# Fitting a helical minibinder to a Lactobacillus mannose transporter subunit

How can a small helical protein cover exposed hydrophobic side chains while also satisfying the polar groups and charges among them? That was the problem at this site on the Lactobacillus PTS mannose transporter subunit IIAB, where helices, strand residues and a glycine-rich loop meet.

Target sequence, possibly a single domain: MAIKIVVATHGNFGKEIINSASMLVGDISKITSLSLMPGMSFEDFVNEARDSLNKNKDEQILCFVDLFGGTPSNTMTALTKEFQMNVITGLNLPMLIDAYLKIQSGETNLAKLTAEEHKTGQDSVVITNEKLEENNKNV

Starting 94-residue binder: MSRREAEARARELFEAIREAKDPGDIFLYMVELRDVLPDSSEEFFEEFLDLIDEILESDIADTEESRSAFRYMRREIERDLEEFRRRRRRRRRR

Structure prediction before any mutation:
């Protein structure tokens, strides 16, 4: 059973991070992005998200959202009861790219991919000044 | 899930919700609680609705975004309770 990526964010962050990722891994603009726009109610967003996810009803879904506890996070978490979907917060470019490449290479284990991207997203965040200091100590 | 197991889990989740301070964590517990309530009793649905109302009146629901999520859950639980009552009435008429 294939895995599909969905991105759900406040505003156009999800759309734009997909555009940025496309610069690095080729055109992935077909990845679904759901944008909570100003003036949308919680129910408006839930209905839009459900309608979009129904297009992938027979597939597994890895969903990235921006902010834990925000409307995208709460909406997609509630929808995990209706779809085969896992949700990761704190979307960043490394987790999106890594997930795409692994799926393109044939990954079909949603739980495994979710755990890997949870780790990738965290490990990709470094303080480069500290890396420089560590390298100087080993010289 | 048996009724005994569902009610035991529900009590754990009620306690977790009452102790939590972060609206995001509370919503996660609410999603899980909603999932187990159909195997429990009507009283647990009513307790959940009362708890949501308490949270909406508290300092915990401090943003419109968190309040909107809790109001949504409340409407979903009301709908679920109505379905629970309908299922029970059908069983009694047989």
């Amino acid at each position: 059973m294939a895995i599909k990526i969905v991105v759900a964010t406040h505003g156009n962050f999800g759309k734009e991070i997909i555009n940025s990722a496309s610069m690095l891994v080729g055109d992935i603009s077909k990845i679904t992005s759901l944008s909570l726009m100003p003036g949308m109610s919680f129910e408006d967003f839930v209905n839009e998200a459900r309608d979009s996810l129904n297009k992938n009803k027979d597939e597994q879904i890895l969903c990235f959202v921006d902010l834990f506890g925000g409307t995208p996070s709460n909406t997609m978490t509630a929808l995990t009861k209706e779809f085969q979907m896992n949700v990761i917060t704190g979307l960043n470019l490394p987790m999106l790219i890594d997930a795409y490449l692994k799926i393109q290479s044939g990954e079909t284990n949603l739980a495994k991919l979710t755990a890997e991207e949870h780790k990738t997203g965290q490990d990709s965040v470094v303080i480069t000044n500290e890396k420089l200091e560590e390298n100087n100590k080993n010289v | 899930m048996s009724r005994r197991e569902a009610e035991a889990r529900a009590r754990e989740l009620f306690e977790a919700i009452r102790e939590a301070k972060d609206p995001g964590d509370i919503f996660l517990y609410m999603v899980e609680l909603r999932d187990v309530l159909p195997d429990s009793s009507e009283e647990f649905f009513e307790e959940f609705l009362d708890l949501i109302d308490e949270i909406l009146e508290s300092d915990i629901a401090d943003t419109e975004e968190s309040r909107s999520a809790f109001r949504y859950m409340r409407r979903e639980i009301e709908r679920d309770l109505e379905e629970f009552r309908r299922r029970r009435r059908r069983r009694r008429r047989r």

All structures and binding effects here came from prediction, with no laboratory measurement behind them. Each step edited the binder and was compared with the parent sequence, meaning the best design up to that point.

## 1. Glu65→Gln/Tyr72→Met

On binder helix 4, Glu65 hydrogen-bonded to target His10 and Thr71, including the latter's backbone, and lay against Gly70. Tyr72 rested on target Phe42 and Val46. The variant ranked far lower and was dropped. It had no reliable pose, and either the lost charge or the lost ring could have been responsible.

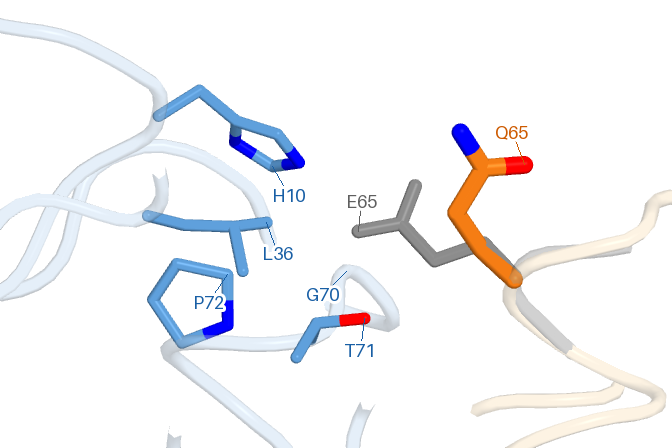
Glu65→Gln laid onto the parent pose near His10, Gly70 and Thr71, with the old side chain gray, the new one orange and target residues blue. Only one of the repeated predictions is pictured each time, with dashes for its possible hydrogen bonds; the text counts only contacts that most of the models share.

## 2. Phe27→Leu/Ala69→Gly

Phe27, on helix 2, touched target Asn74 and Ala78, while Ala69, on helix 4, touched target Phe42 and Asn74. The predicted effect was strongly negative, with no dependable placement of the binder. Both edits removed packing surface, and glycine may also have loosened the helix.

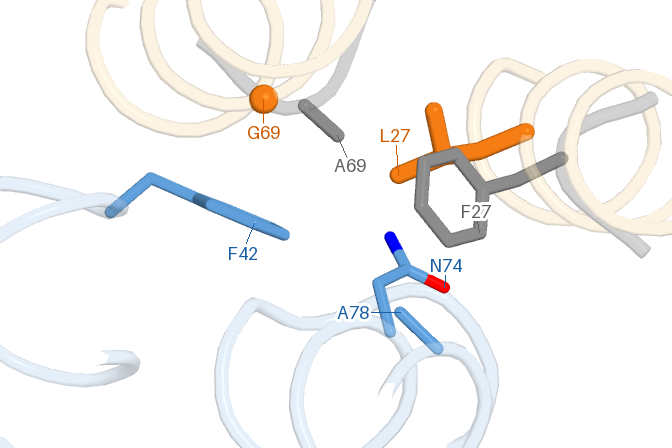
Phe27→Leu/Ala69→Gly with target Phe42, Asn74 and Ala78.

## 3. Phe14→Lys/Leu28→Val

Phe14, on helix 1, had no persistent target contact, whereas Leu28, on helix 2, met target Phe68 and Thr77. The modelled interface improved, and this variant became the parent sequence. Val28 kept only Phe68, and Lys14 stayed clear of the target. A shorter side chain may have seated helix 2 better, but neither edit was tested alone.

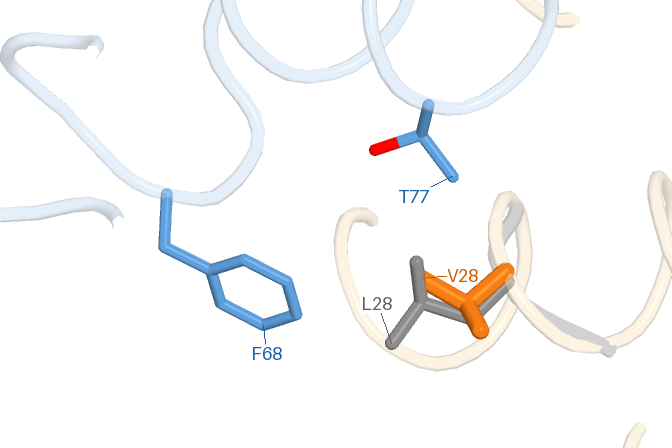
Leu28→Val beside target Phe68 and Thr77.

## 4. Phe27→Gln/Glu65→Lys

These edits replaced the ring against target Asn74 and Ala78 and the carboxylate bonded to target His10 and Thr71. The pair was predicted to destabilize the complex severely, and no credible pose emerged. Lysine cannot accept hydrogen bonds as glutamate does, and glutamine offers little hydrophobic surface, so both were plausible causes.

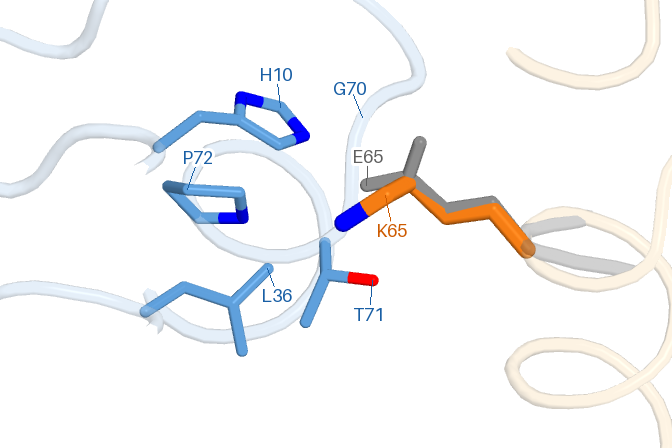
Glu65→Lys laid onto the parent pose near target His10, Gly70 and Thr71.

## 5. Asp25→Ala/Glu65→Arg

Asp25, on helix 2, leaned on target Phe68, and Glu65 supplied the hydrogen bonds to target His10 and Thr71. This combination ranked far below the parent sequence. Ala25 only grazed Phe68, Arg65 retained just target Gly70, and binder Tyr72 lost a contact with target Glu43. The missing hydrogen bonds were the likelier cause, though the edits were not separated.

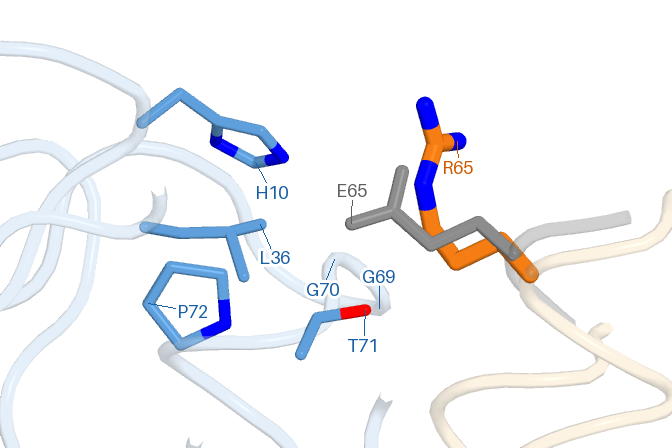
Glu65→Arg with target His10, Gly70 and Thr71.

## 6. Val28→Tyr

Val28 sat against target Phe68. With tyrosine there, the modelled interface deteriorated, so valine stayed. Tyr28 lost Phe68 and merely brushed target Thr77, suggesting that a large ring could not fit where the compact branched group had.

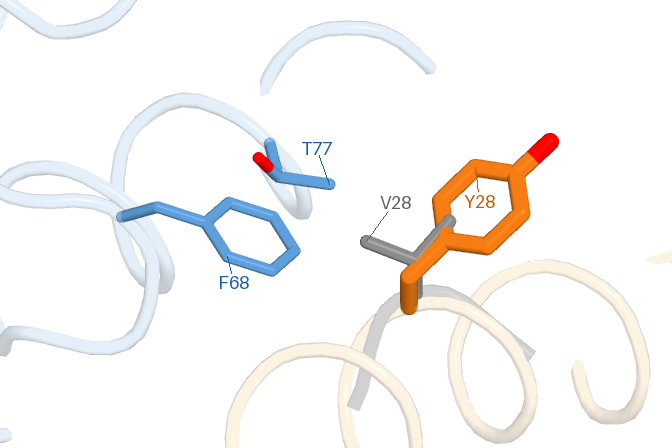
Val28→Tyr near target Phe68 and Thr77.

## 7. Tyr72→Met/Arg75→Tyr

Tyr72 covered target Phe42, Glu43 and Val46, and Arg75, about a helical turn away, formed a salt bridge with Glu43. The predicted effect was large and negative, and the binder's position became uncertain. Methionine at 72 had also featured in step 1, hinting that a broad ring mattered, but it was again accompanied by another edit.

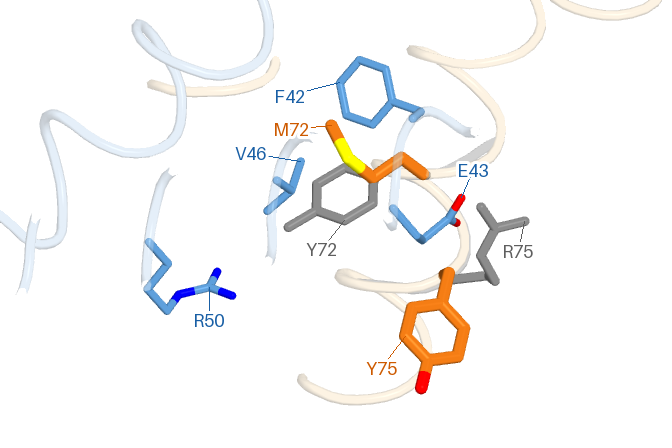
Tyr72→Met/Arg75→Tyr laid onto the parent pose by target Phe42, Glu43, Val46 and Arg50.

## 8. Asp22→Ser

Asp22, in a binder loop, made only glancing contact with target Phe68. The ranking was essentially unchanged, and the parent sequence was retained. Ser22 was equally peripheral, so the charge here apparently contributed little.

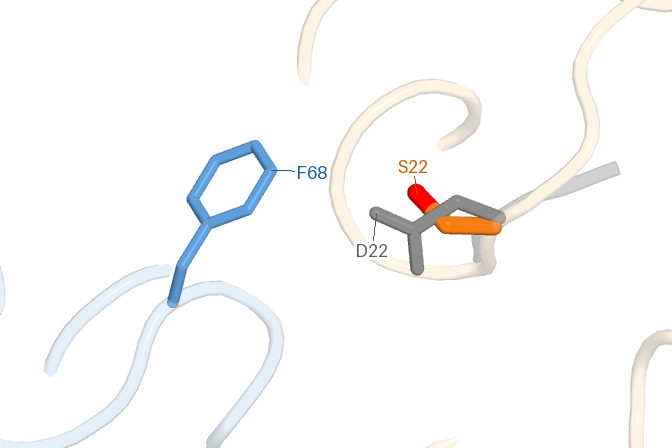
Asp22→Ser near target Phe68.

## 9. Phe27→His/Val28→Tyr

These helix 2 neighbours touched different target residues: Asn74 and Ala78 for Phe27, Phe68 for Val28. The variant ranked much lower and yielded no trustworthy pose. Because Tyr28 alone had cost less, the smaller, more polar histidine ring probably added to the damage.

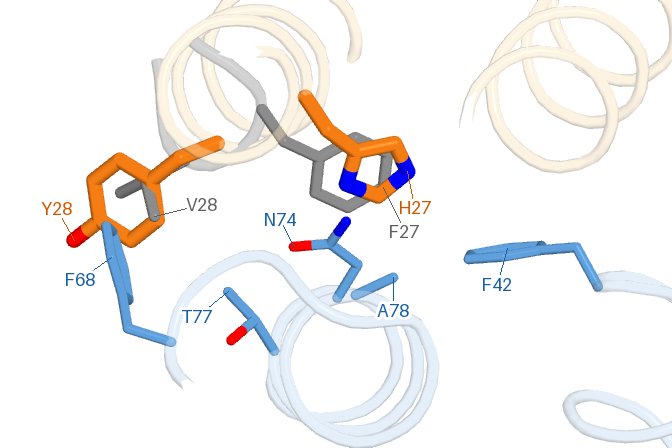
Phe27→His/Val28→Tyr with target Phe42, Phe68, Asn74, Thr77 and Ala78.

## 10. Asp22→Met/Ala69→Gln

Asp22 skimmed target Phe68, and the methyl group of Ala69 nestled against target Phe42 and Asn74. The modelled interface deteriorated sharply. Yet Met22 now packed against Phe68, Gln69 kept Phe42 and hydrogen-bonded to Asn74, and binder Ser68 bonded to the Phe42 backbone. Binder Glu65, however, lost target Gly70. Glutamine's bulk may have displaced helix 4, although Met22 could not be excluded.

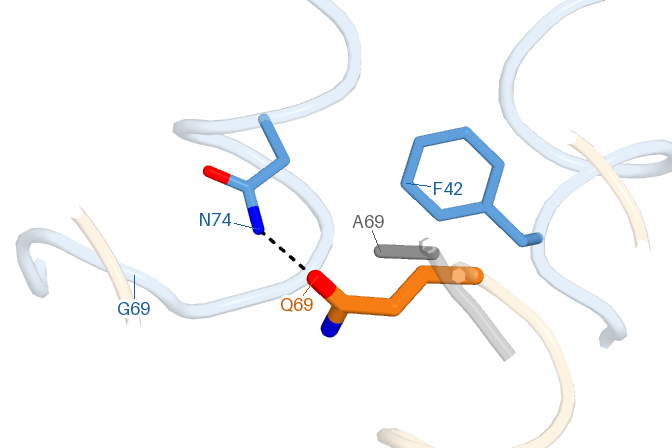
Ala69→Gln with target Phe42, Gly69 and Asn74.

## 11. Arg75→Ala

Arg75 was the salt-bridge partner of target Glu43. The predicted effect of trimming it was neutral, and the edit was not adopted. Ala75 made no lasting target contact. Exposed ion pairs often gain little over solvation by water, and this result cast more suspicion on the other changes of step 7, the lost ring at 72 or the added one at 75.

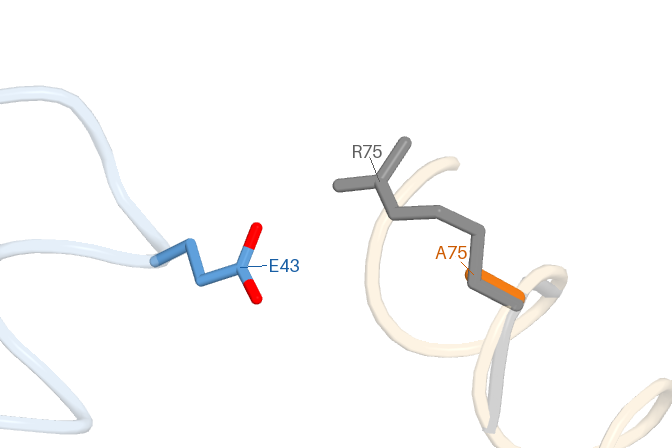
Arg75→Ala opposite target Glu43.

## 12. Asp25→Phe

Asp25 lay against the ring of target Phe68. The variant ranked about level with the parent sequence, which stayed in place. Phe25 touched the same residue, so this position seemed tolerant of very different chemistry, with no evident reward for pairing two rings.

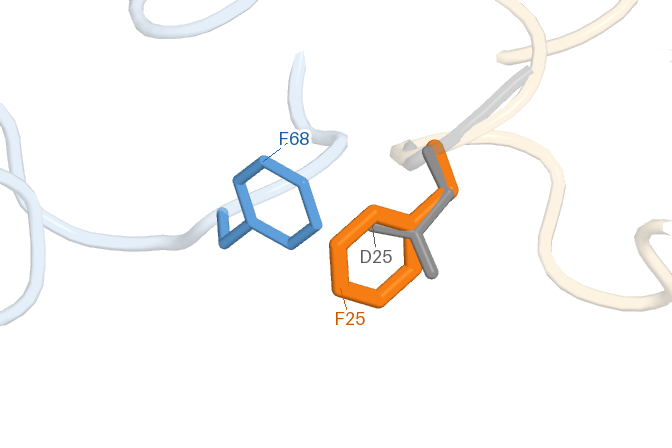
Asp25→Phe beside target Phe68.

## 13. Phe44→Ala

Phe44, on helix 3, had no regular contact with the target. The ranking hardly moved, and the edit was set aside. Ala44 also lay outside the interface, which probably explained the tolerance. Binder Tyr72 lost its contact with target Glu43 at no apparent cost.

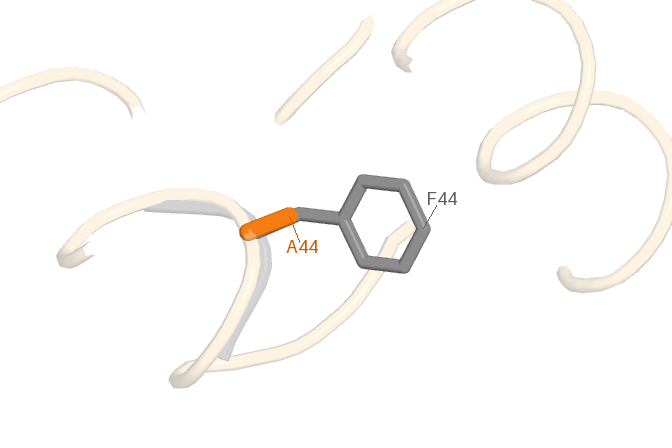
Phe44→Ala, with no target residue close enough to be drawn.

## 14. Val28→Phe/Asp35→Gln

Val28 touched target Phe68, and Asp35, further along helix 2, packed and formed a salt bridge with target Lys81. Together the edits were predicted to destabilize the complex greatly. Phe28 exchanged Phe68 for target Thr77, and Gln35 scarcely reached Lys81, although binder Ser68 gained a hydrogen bond to the target Phe42 backbone. The ring echoed Tyr28, and losing the ion pair may have compounded the problem.

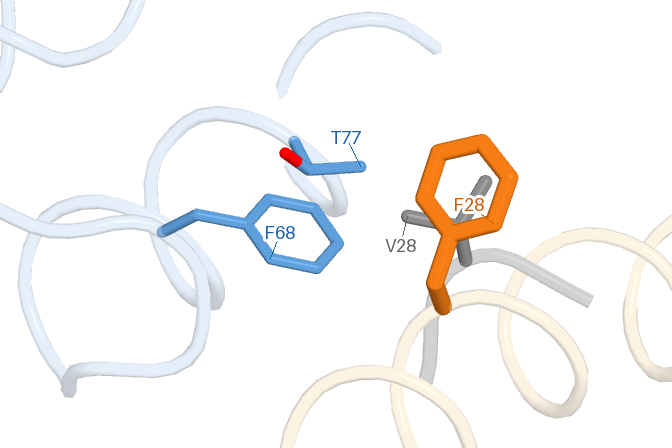
Val28→Phe near target Phe68 and Thr77.

## 15. Phe27→Leu/Glu65→Leu

Phe27 contacted target Asn74 and Ala78, and Glu65 engaged target His10, Gly70 and Thr71. The double leucine variant ranked far lower. The binder adopted a different pose, with both leucines against target Phe68. Without the ring and the directional hydrogen bonds, the original orientation presumably had too little to hold it.

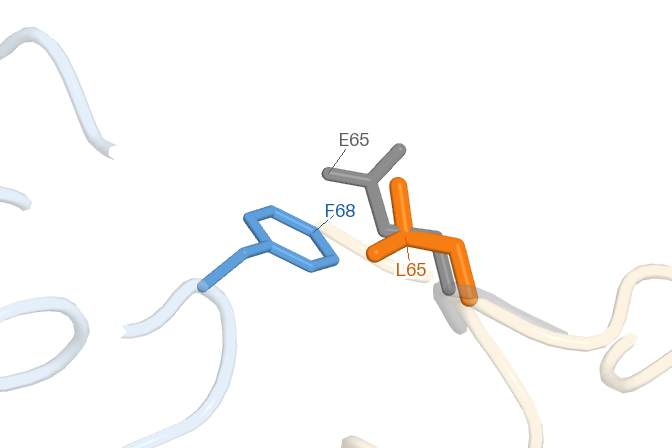
Glu65→Leu near target Phe68, with the old binder laid onto the new pose.

## 16. Phe27→Met

Here the ring spanning target Asn74 and Ala78 was replaced on its own. The predicted effect was strongly negative. Met27 kept only Asn74, while binder Asp35 lost its packing on target Lys81 and Tyr72 lost target Glu43. New contacts, from binder Val31 to target Thr77 and a hydrogen bond from Tyr72 to target Arg50, did not compensate. A flexible chain apparently could not brace the interface as the rigid phenyl ring had.

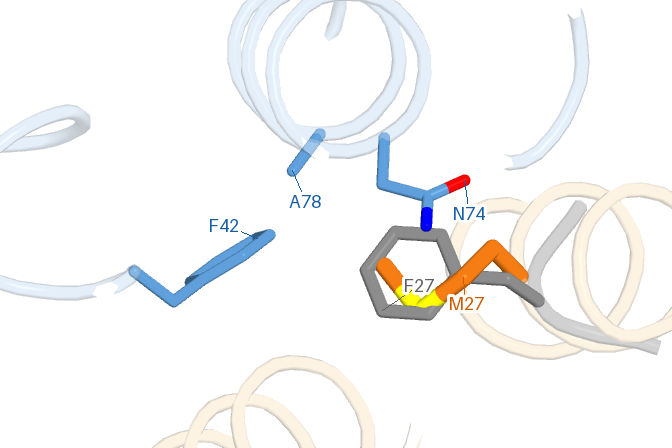
Phe27→Met with target Phe42, Asn74 and Ala78.

## 17. Tyr72→Trp

Tyr72 lay across target Phe42, Glu43 and Val46. Tryptophan was predicted to stabilize the complex, and the edit was kept. Trp72 preserved those contacts and also reached target Ala78. The larger indole probably covered more of the hydrophobic surface between the target's helices.

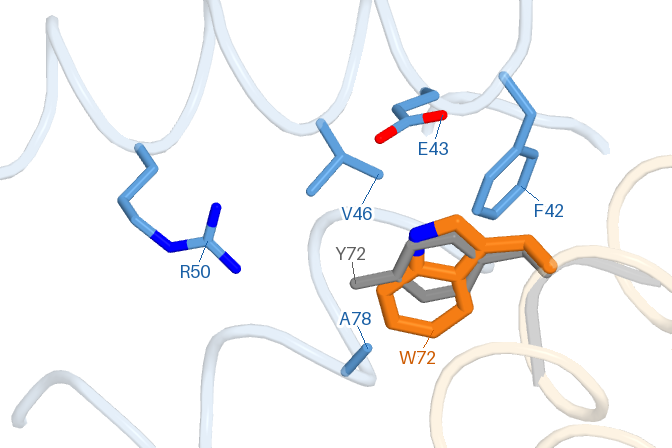
Tyr72→Trp among target Phe42, Glu43, Val46, Arg50 and Ala78.

## What this target asks of a binder

The best design carried Phe14→Lys/Leu28→Val/Tyr72→Trp. It ranked far above the starting binder and had a confidently predicted interface.

Final sequence: MSRREAEARARELKEAIREAKDPGDIFVYMVELRDVLPDSSEEFFEEFLDLIDEILESDIADTEESRSAFRWMRREIERDLEEFRRRRRRRRRR

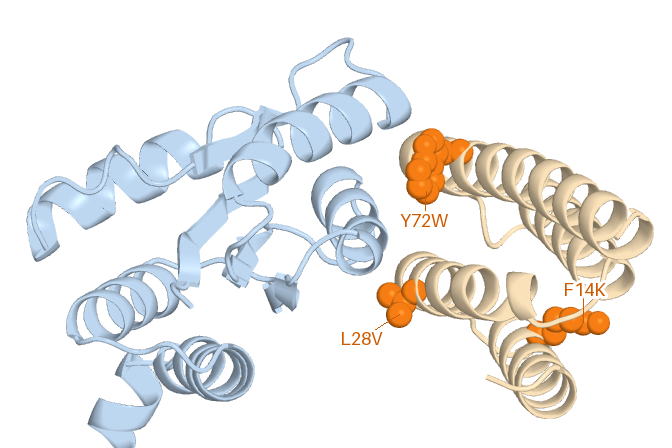
The final complex, with the target pale blue, the binder pale orange and side chains that differ from the start as orange spheres.

On binder helix 4, the predictions favored a large aromatic at 72, with tryptophan spanning target Phe42, Glu43, Val46 and Ala78. They also favored glutamate at 65, bonded to target His10 and Thr71, and alanine at 69, against target Phe42 and Asn74. Every variant altering 65 or 69 ranked far lower, though each carried a second edit.

On helix 2, they favored phenylalanine at 27, beside target Asn74, and a compact aliphatic residue at 28, against target Phe68. Val31 and Asp35 completed this face at target Ala78 and Lys81, although Val31 was never varied and Asp35 never alone. Binder positions 22, 25, 44 and 75 each tolerated the single substitution tried.

The predictions argued against replacing Phe27 or putting a ring at 28 and, less directly, against methionine at 72, losing the carboxylate at 65, or resizing Ala69. Extra contacts elsewhere did not make up for disturbing these positions.